# Reading a minibinder's interface with TusC

The surface covered by this binder is mostly helical, with an aromatic and aliphatic patch bordered by charged side chains. It belongs to TusC, a sulfurtransferase complex subunit from Gammaproteobacteria.

Target sequence: MATIAVILTNPPYGNTNASEGVEFALASTNYGHECSVFFVGTGVLQLMANQQPATQKHHAKQLKVMPFYDIEDCYACAASLLKHNISVDTVPIDIHPLTPDELRATLATFDHTVTF

Starting binder, 94 residues: SKKKKEREERREAKEAFKEIIAFLQREGAPQRIIIDILDLFISNPDLRRAWVAYRKTRSEKRKAKLIRELMKLLSKVEDRETKREMEKVIKYFV

Structure prediction before any mutation:
């Protein structure tokens, strides 16, 4: 068992990186790894309420099911949330906002980091 | 409050749904299909309650109610692969 931090830096549109990142996190728990998810930079756009329906419908389902895969520790860069005017109260999943310093410190506790 | 009771119900259902995930993974179901099935269950409070109630009691009355909710849900599922995997879950757990 290893601890894995999945860092999500892409918006939920324009390409499949956001969905691939969440898919990686879900799949990694299959192998007995402990996984936490971090929304950073434009990755916080994945947390916006009222997302577009088309190619983002599966992505929304992926976020929703994370607790059932024991991915309950979800973090977001507080500076990025502020920059994009995203209130923690409006997001569809439970998020722990972290300052940039807190983010760096928290990520350092993980065995591996993978960026999407 | 009503919101607190709903959170507690979802917590109780979480353990039941983890068993379903593990089963489907062992059966080799694609992760996309597992996620679709979970979304259907999570989004249906009547089904969630019926599932948990049957799991706790194993009574024939609770079984009948669960089957009714499952049949209603299955009639709305258009994707053949999702329906097939749901039927495996029902056969194994119910």
């Amino acid at each position: 068992m290893a601890t894995i931090a999945v860092i999500l830096t892409n918006p939920p549109y324009g390409n499949t990186n956001a969905s691939e990142g969440v898919e990686f996190a879900l799949a990694s728990t299959n192998y007995g790894h402990e996984c936490s998810v971090f929304f950073v930079g434009t990755g916080v756009l994945q947390l916006m309420a009222n997302q577009q329906p088309a190619t983002q419908k599966h992505h929304a389902k992926q976020l929703k099911v994370m607790p059932f895969y024991d991915i309950e520790d979800c973090y977001a860069c507080a500076a990025s949330l502020l920059k994009h005017n995203i209130s923690v109260d409006t997001v569809p999943i439970d998020i722990h906002p972290l300052t940039p310093d807190e983010l760096r410190a928290t990520l350092a506790t993980f065995d591996h980091t993978v960026t999407f | 409050s009503k919101k607190k009771k709903e959170r507690e119900e979802r917590r109780e259902a979480k353990e039941a749904f983890k068993e379903i995930i593990a089963f489907l993974q062992r059966e080799g179901a694609p992760q996309r299909i597992i996620i679709d099935i979970l979304d259907l269950f999570i989004s249906n409070p009547d089904l969630r309650r019926a599932w948990v109630a049957y799991r706790k009691t194993r009574s024939e009355k609770r079984k009948a109610k669960l089957i009714r909710e499952l049949m209603k849900l299955l009639s709305k599922v258009e994707d053949r692969e999702t329906k097939r995997e749901m039927e495996k879950v029902i056969k194994y757990f119910v």

The binder's first helix lies against target F68 and Y69, while its second runs past L26, H58, K61, K64 and V65. All structures and outcomes here are computed predictions, with no measurement to verify them.

Each step makes substitutions in the binder and is compared with the parent sequence, the best design up to that point.

## Step 1: F17E

F17E is predicted to bind more weakly. In the parent sequence, F17 on helix 1 rests against target F68, whereas the variant cannot be placed reliably. A carboxylate is probably a poor replacement for one ring meeting another.

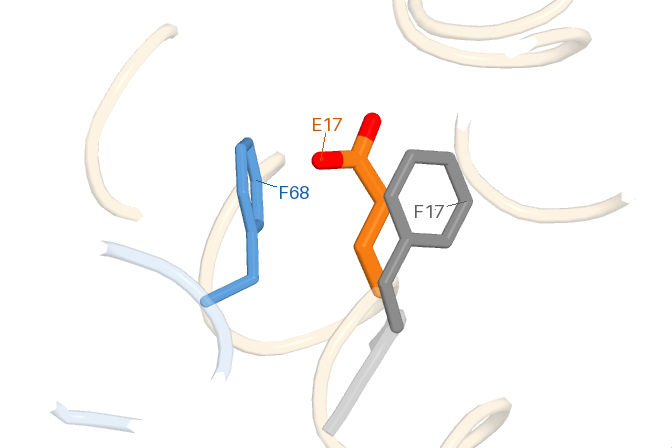
F17E beside target F68, with the old side chain gray, the new one orange and target residues blue. Here and below, any dashes link polar atoms that lie close in one sampled model; only those that persist from model to model count as bonds in the text.

## Step 2: I35E

Predicted binding is much weaker with I35E. The isoleucine, on helix 2, nestles among target L26, H58, K61 and V65, and glutamate leaves the binding mode uncertain. Burying a charge here likely costs more than the nearby lysine can repay.

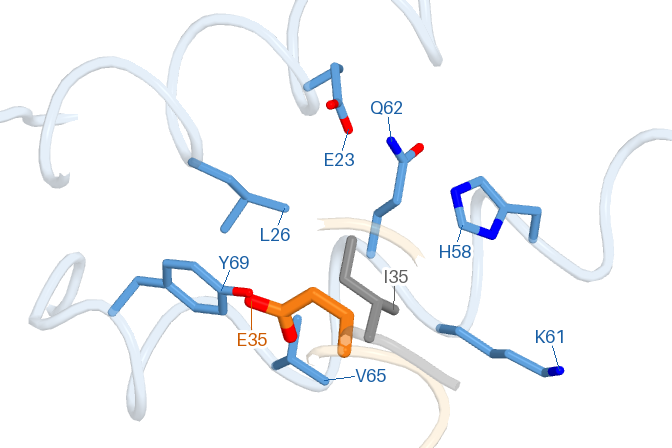
I35E overlaid on the earlier design's pose, near target L26, H58, K61 and V65.

## Step 3: K2E

K2E leaves predicted binding about the same. Neither side chain keeps hold of the target from this tip of helix 1. Binder R32 gains a hydrogen bond to target H58, without apparent benefit.

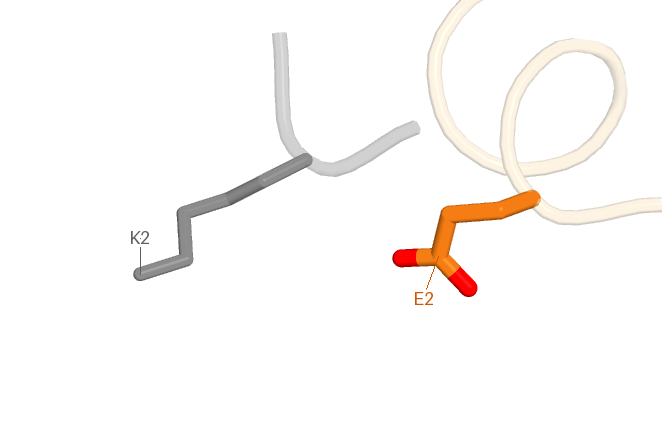
K2E with the old binder overlaid on the new pose and no target residue near enough to draw.

## Step 4: I21W + R32Q + I34L

Together, I21W + R32Q + I34L are predicted to bind much more weakly. Originally I21 touches target F68 and Y69, R32 leans on H58, and I34 grazes Y69. No dependable arrangement emerges for the variant. Tryptophan may crowd the aromatic pair, but the three effects cannot be separated.

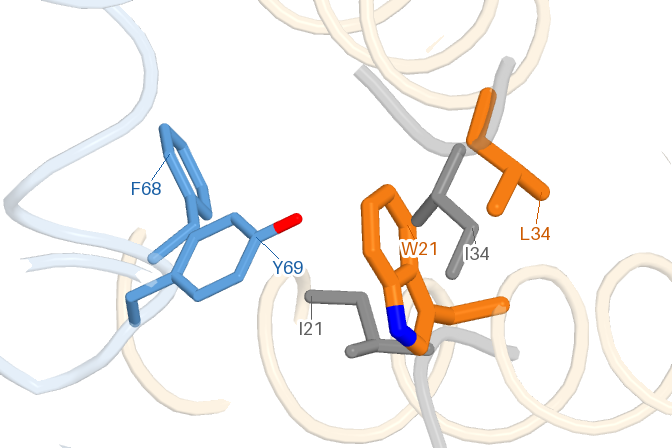
I21W and I34L beside target F68 and Y69.

## Step 5: E87K

E87K makes no appreciable difference to predicted binding. This helix 5 position has no lasting target contact with either charge, which plausibly explains the tolerance.

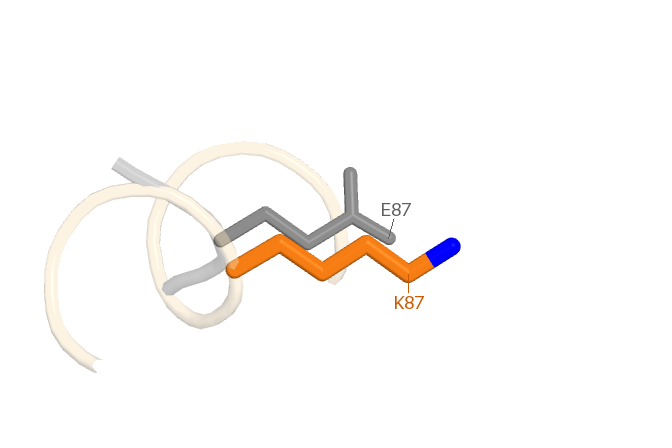
E87K, with no target residue near enough to draw.

## Step 6: L38P

With L38P, the binder is expected to bind far more weakly. L38 sits against target V65, and the proline variant has no well-defined placement. Proline shortens the nonpolar side chain and lacks a backbone NH, so it may also distort helix 2.

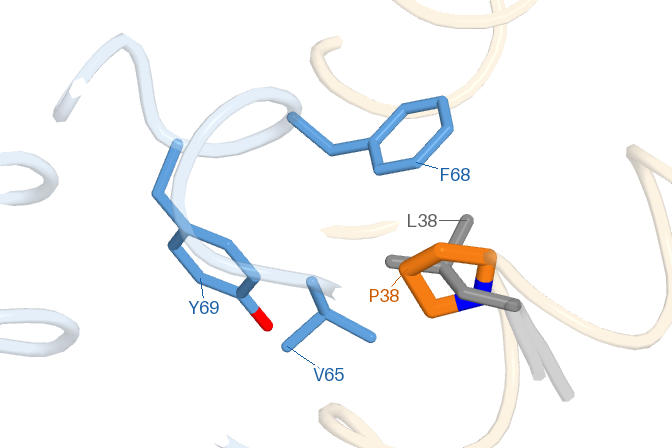
L38P near target V65, F68 and Y69.

## Step 7: Q25S + L38H

Q25S + L38H also gives much weaker predicted binding, and how this variant docks is unclear. Serine may be too short for Q25's hydrogen bond to target N30, and histidine too polar for V65. Either could be responsible, though both replacements of L38 fit a preference for an aliphatic side chain.

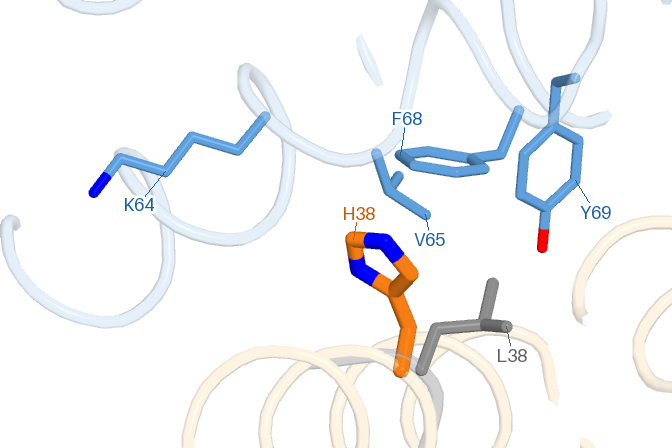
L38H near target K64, V65, F68 and Y69.

## Step 8: F17Y + Q31I + R32E

The combination F17Y + Q31I + R32E is predicted to bind more weakly, and its position on the target is unresolved. It adds a hydroxyl beside target F68, removes the amide that hydrogen-bonds to E23, and reverses the charge against H58. Any of these might contribute.

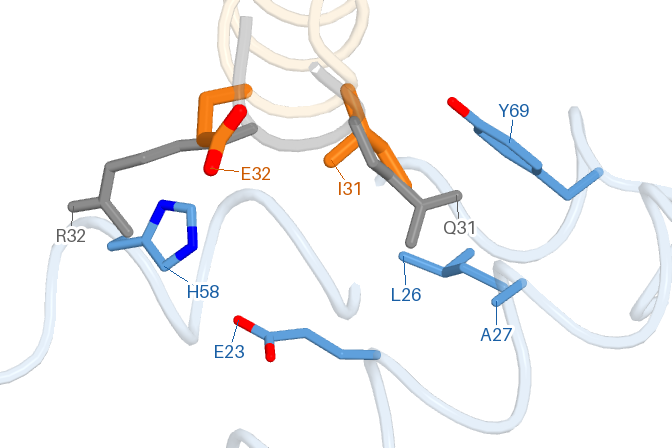
Q31I and R32E near target E23, L26, A27 and H58.

## Step 9: F17R

F17R weakens predicted binding. Arginine can stack on aromatic rings, yet no trustworthy complex replaces the one in which F17 meets target F68. With charges of both signs faring poorly, this position appears to prefer a nonpolar side chain.

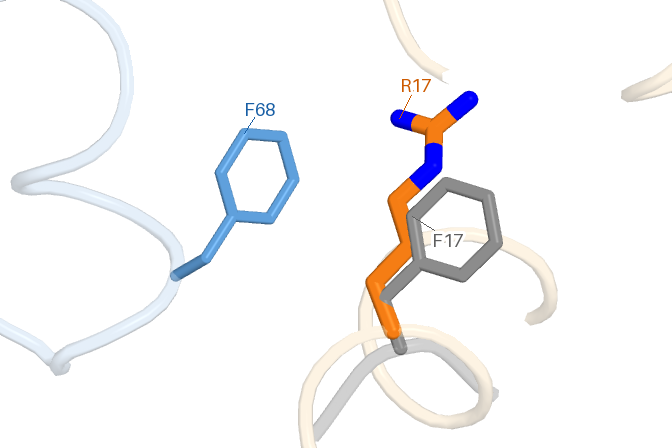
F17R beside target F68.

## Step 10: D36A

The D36A variant is predicted to bind more weakly. D36, on helix 2, forms a salt bridge with target K61 that alanine cannot make. The variant's placement becomes doubtful, suggesting that this charge pair helps position the helix.

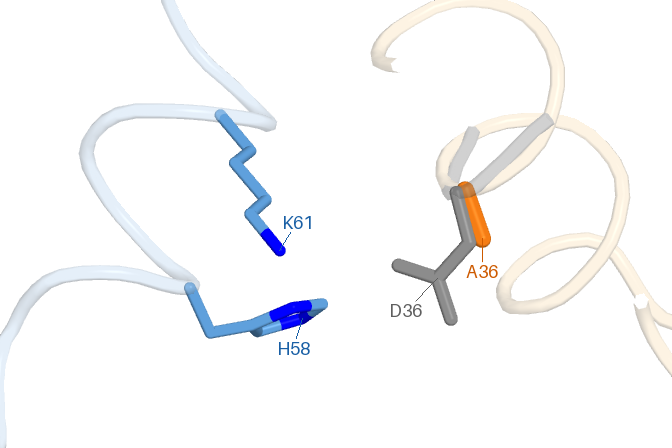
D36A near target H58 and K61.

## Step 11: I34T + S59K

I34T + S59K is predicted to bind much more tightly and becomes the parent sequence. Threonine, like isoleucine, only brushes target Y69, and loop position 59 has no stable target contact before or after. Binder Q31 even loses its hydrogen bond to target E23. The contacts do not explain the gain, and neither substitution can be credited alone.

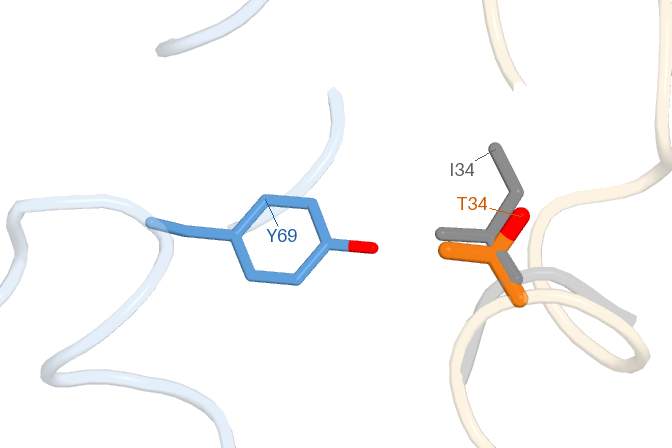
I34T beside target Y69.

## Step 12: K3H + I21V + A22R

Tighter binding is predicted for K3H + I21V + A22R, so all three are carried forward. Position 3 stays free of persistent contacts, and the smaller V21 still reaches target F68 and Y69. R22 forms a salt bridge with target D70, where alanine offered nothing. Binder K18 also settles against D70, and S43 hydrogen-bonds to target K64. The new charge pair is a plausible contributor, though it is not tested alone.

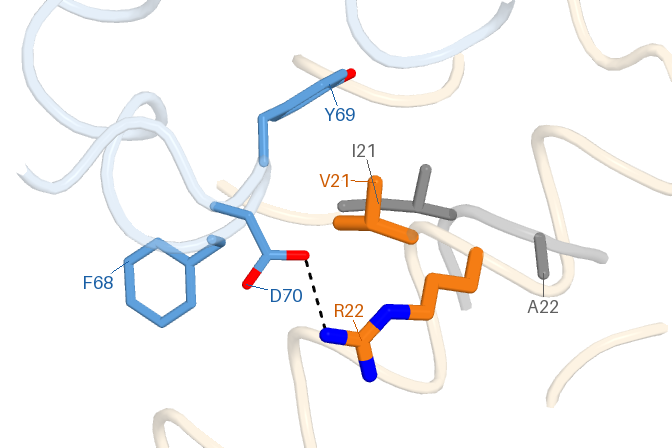
I21V and A22R near target F68, Y69 and D70.

## Step 13: R7M + I35V + D39Y

R7M + I35V + D39Y is predicted to bind more tightly still and is kept. Neither arginine nor methionine at position 7 engages the target steadily at this stage. V35 retains target H58, K61 and V65, exchanging L26 for Q62. Y39 gives up aspartate's salt bridge with K64 and lies against both K61 and K64, while binder S43 loses its hydrogen bond. A ring may suit the lysines' long hydrocarbon stems, but the gain belongs to the set.

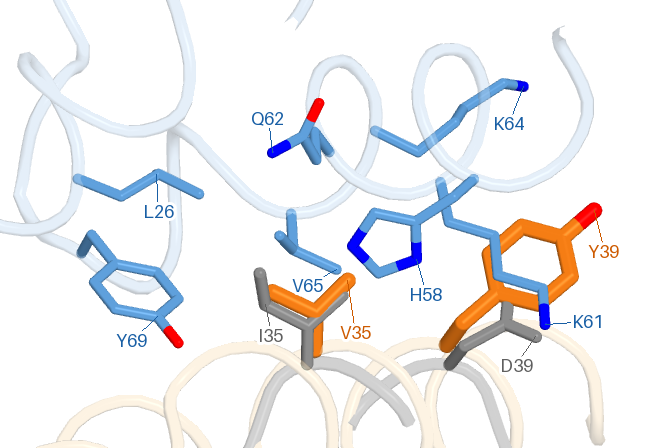
I35V and D39Y near target L26, H58, K61, Q62, K64 and V65.

## Step 14: F17L

Predicted binding weakens with F17L, although leucine still touches target F68. Elsewhere, binder Q31 shifts contact from target E23 toward A27, and I42 from K64 toward V65. Being nonpolar seems insufficient at position 17, where phenylalanine's broad, flat face may fit better.

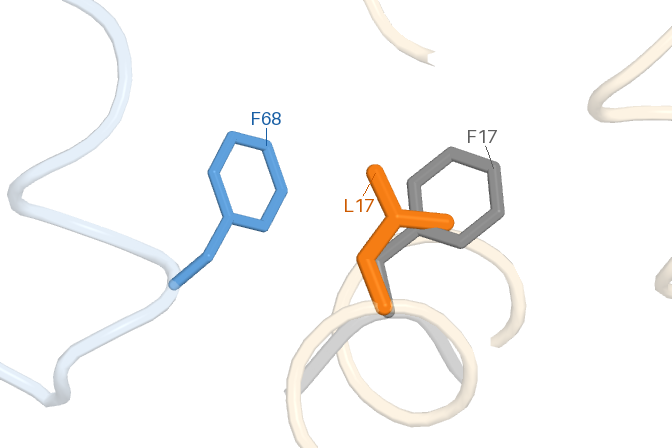
F17L beside target F68.

## Step 15: R10L

R10L is predicted to bind more tightly and joins the parent sequence. Arginine has no consistent partner, but leucine reaches target F68, probably extending the ring's nonpolar cover. Binder H3 now touches target T90 and hydrogen-bonds to the backbone of D89 and V91. These gains seem to outweigh the close contacts lost between binder K18, Q31 and L38 and target D70, E23 and F68, respectively.

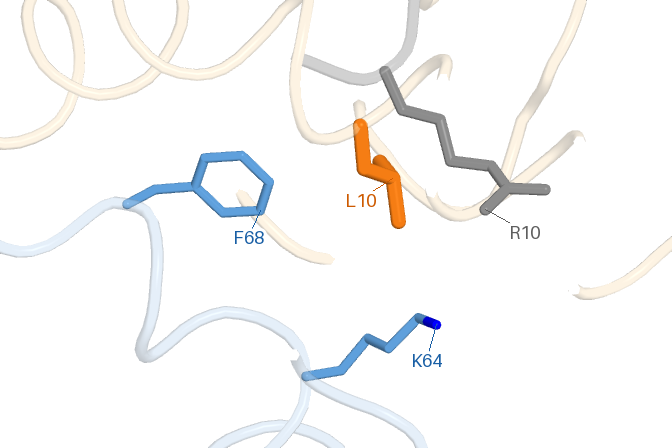
R10L near target K64 and F68, with the old binder overlaid on the new pose.

## Step 16: K18H + Q31Y + T34L

For K18H + Q31Y + T34L, much weaker binding is predicted. H18 still touches target F68 and D70 and hydrogen-bonds to the P67 backbone, but lysine's salt bridge with D70 is gone. Y31 merely rests on E23, losing glutamine's hydrogen bonds to the E23 and A27 backbone and its contacts with L26 and A27. L34 meets Y69 more fully than threonine does.

Binder L38 gains target F68 and Y69, Q25 gains a hydrogen bond to N30, and V21 loses F68. The added contacts may fail to offset the lost polar interactions, though no single cause is isolated.

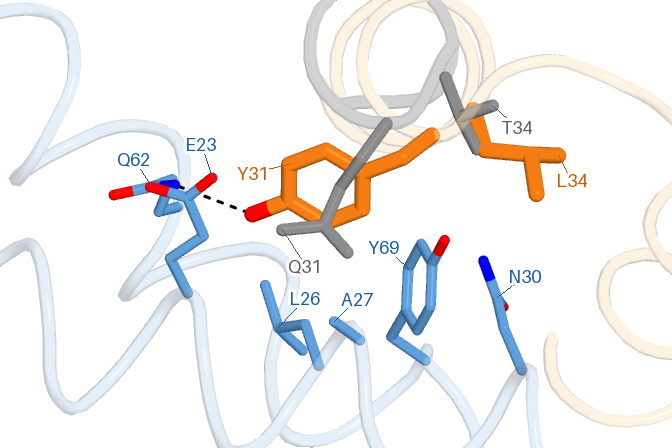
Q31Y and T34L near target E23, L26, A27 and Y69.

## The resulting design

The best design comes from step 15 and carries K3H + R7M + R10L + I21V + A22R + I34T + I35V + D39Y + S59K. It is predicted to bind much more tightly than the starting binder, with a confidently modelled interface.

Final sequence: SKHKKEMEELREAKEAFKEIVRFLQREGAPQRITVDILYLFISNPDLRRAWVAYRKTRKEKRKAKLIRELMKLLSKVEDRETKREMEKVIKYFV

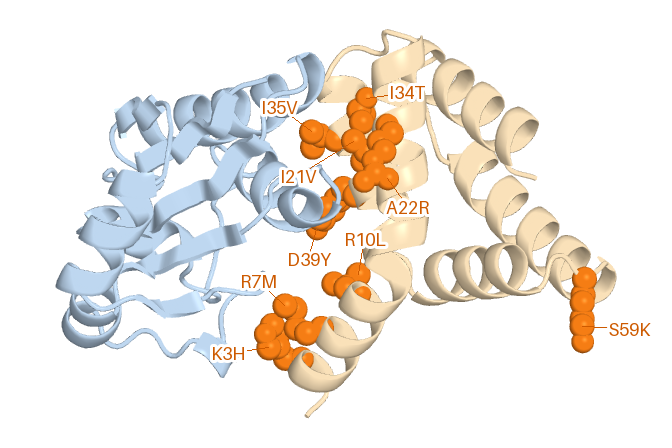
The final complex, with the target pale blue, the binder pale orange and side chains that differ from the start as orange spheres.

## What TusC wants from a binder

The predictions favor surrounding target F68 with nonpolar surface from binder L10, F17, V21 and I42, with phenylalanine preferred at 17. Target V65 suits aliphatic partners at binder positions 35 and 38.

Around this core, the favored design pairs binder K18 and R22 with target D70, and binder D36 with target K61, while Y39 lies along K61 and K64. Binder Q25 and Q31 hydrogen-bond to target T29 and the E23 and A27 backbone. Binder H3, M7 and R11 extend the interface across target D89 to D94, although their separate contributions are untested.

The predictions argue against charge at binder position 17, glutamate at 35, proline at 38 and removing the carboxylate at 36. Larger rings at 21 or 31, histidine at 18 or 38 and leucine at 34 also warrant caution, though each appears only in combination with other substitutions.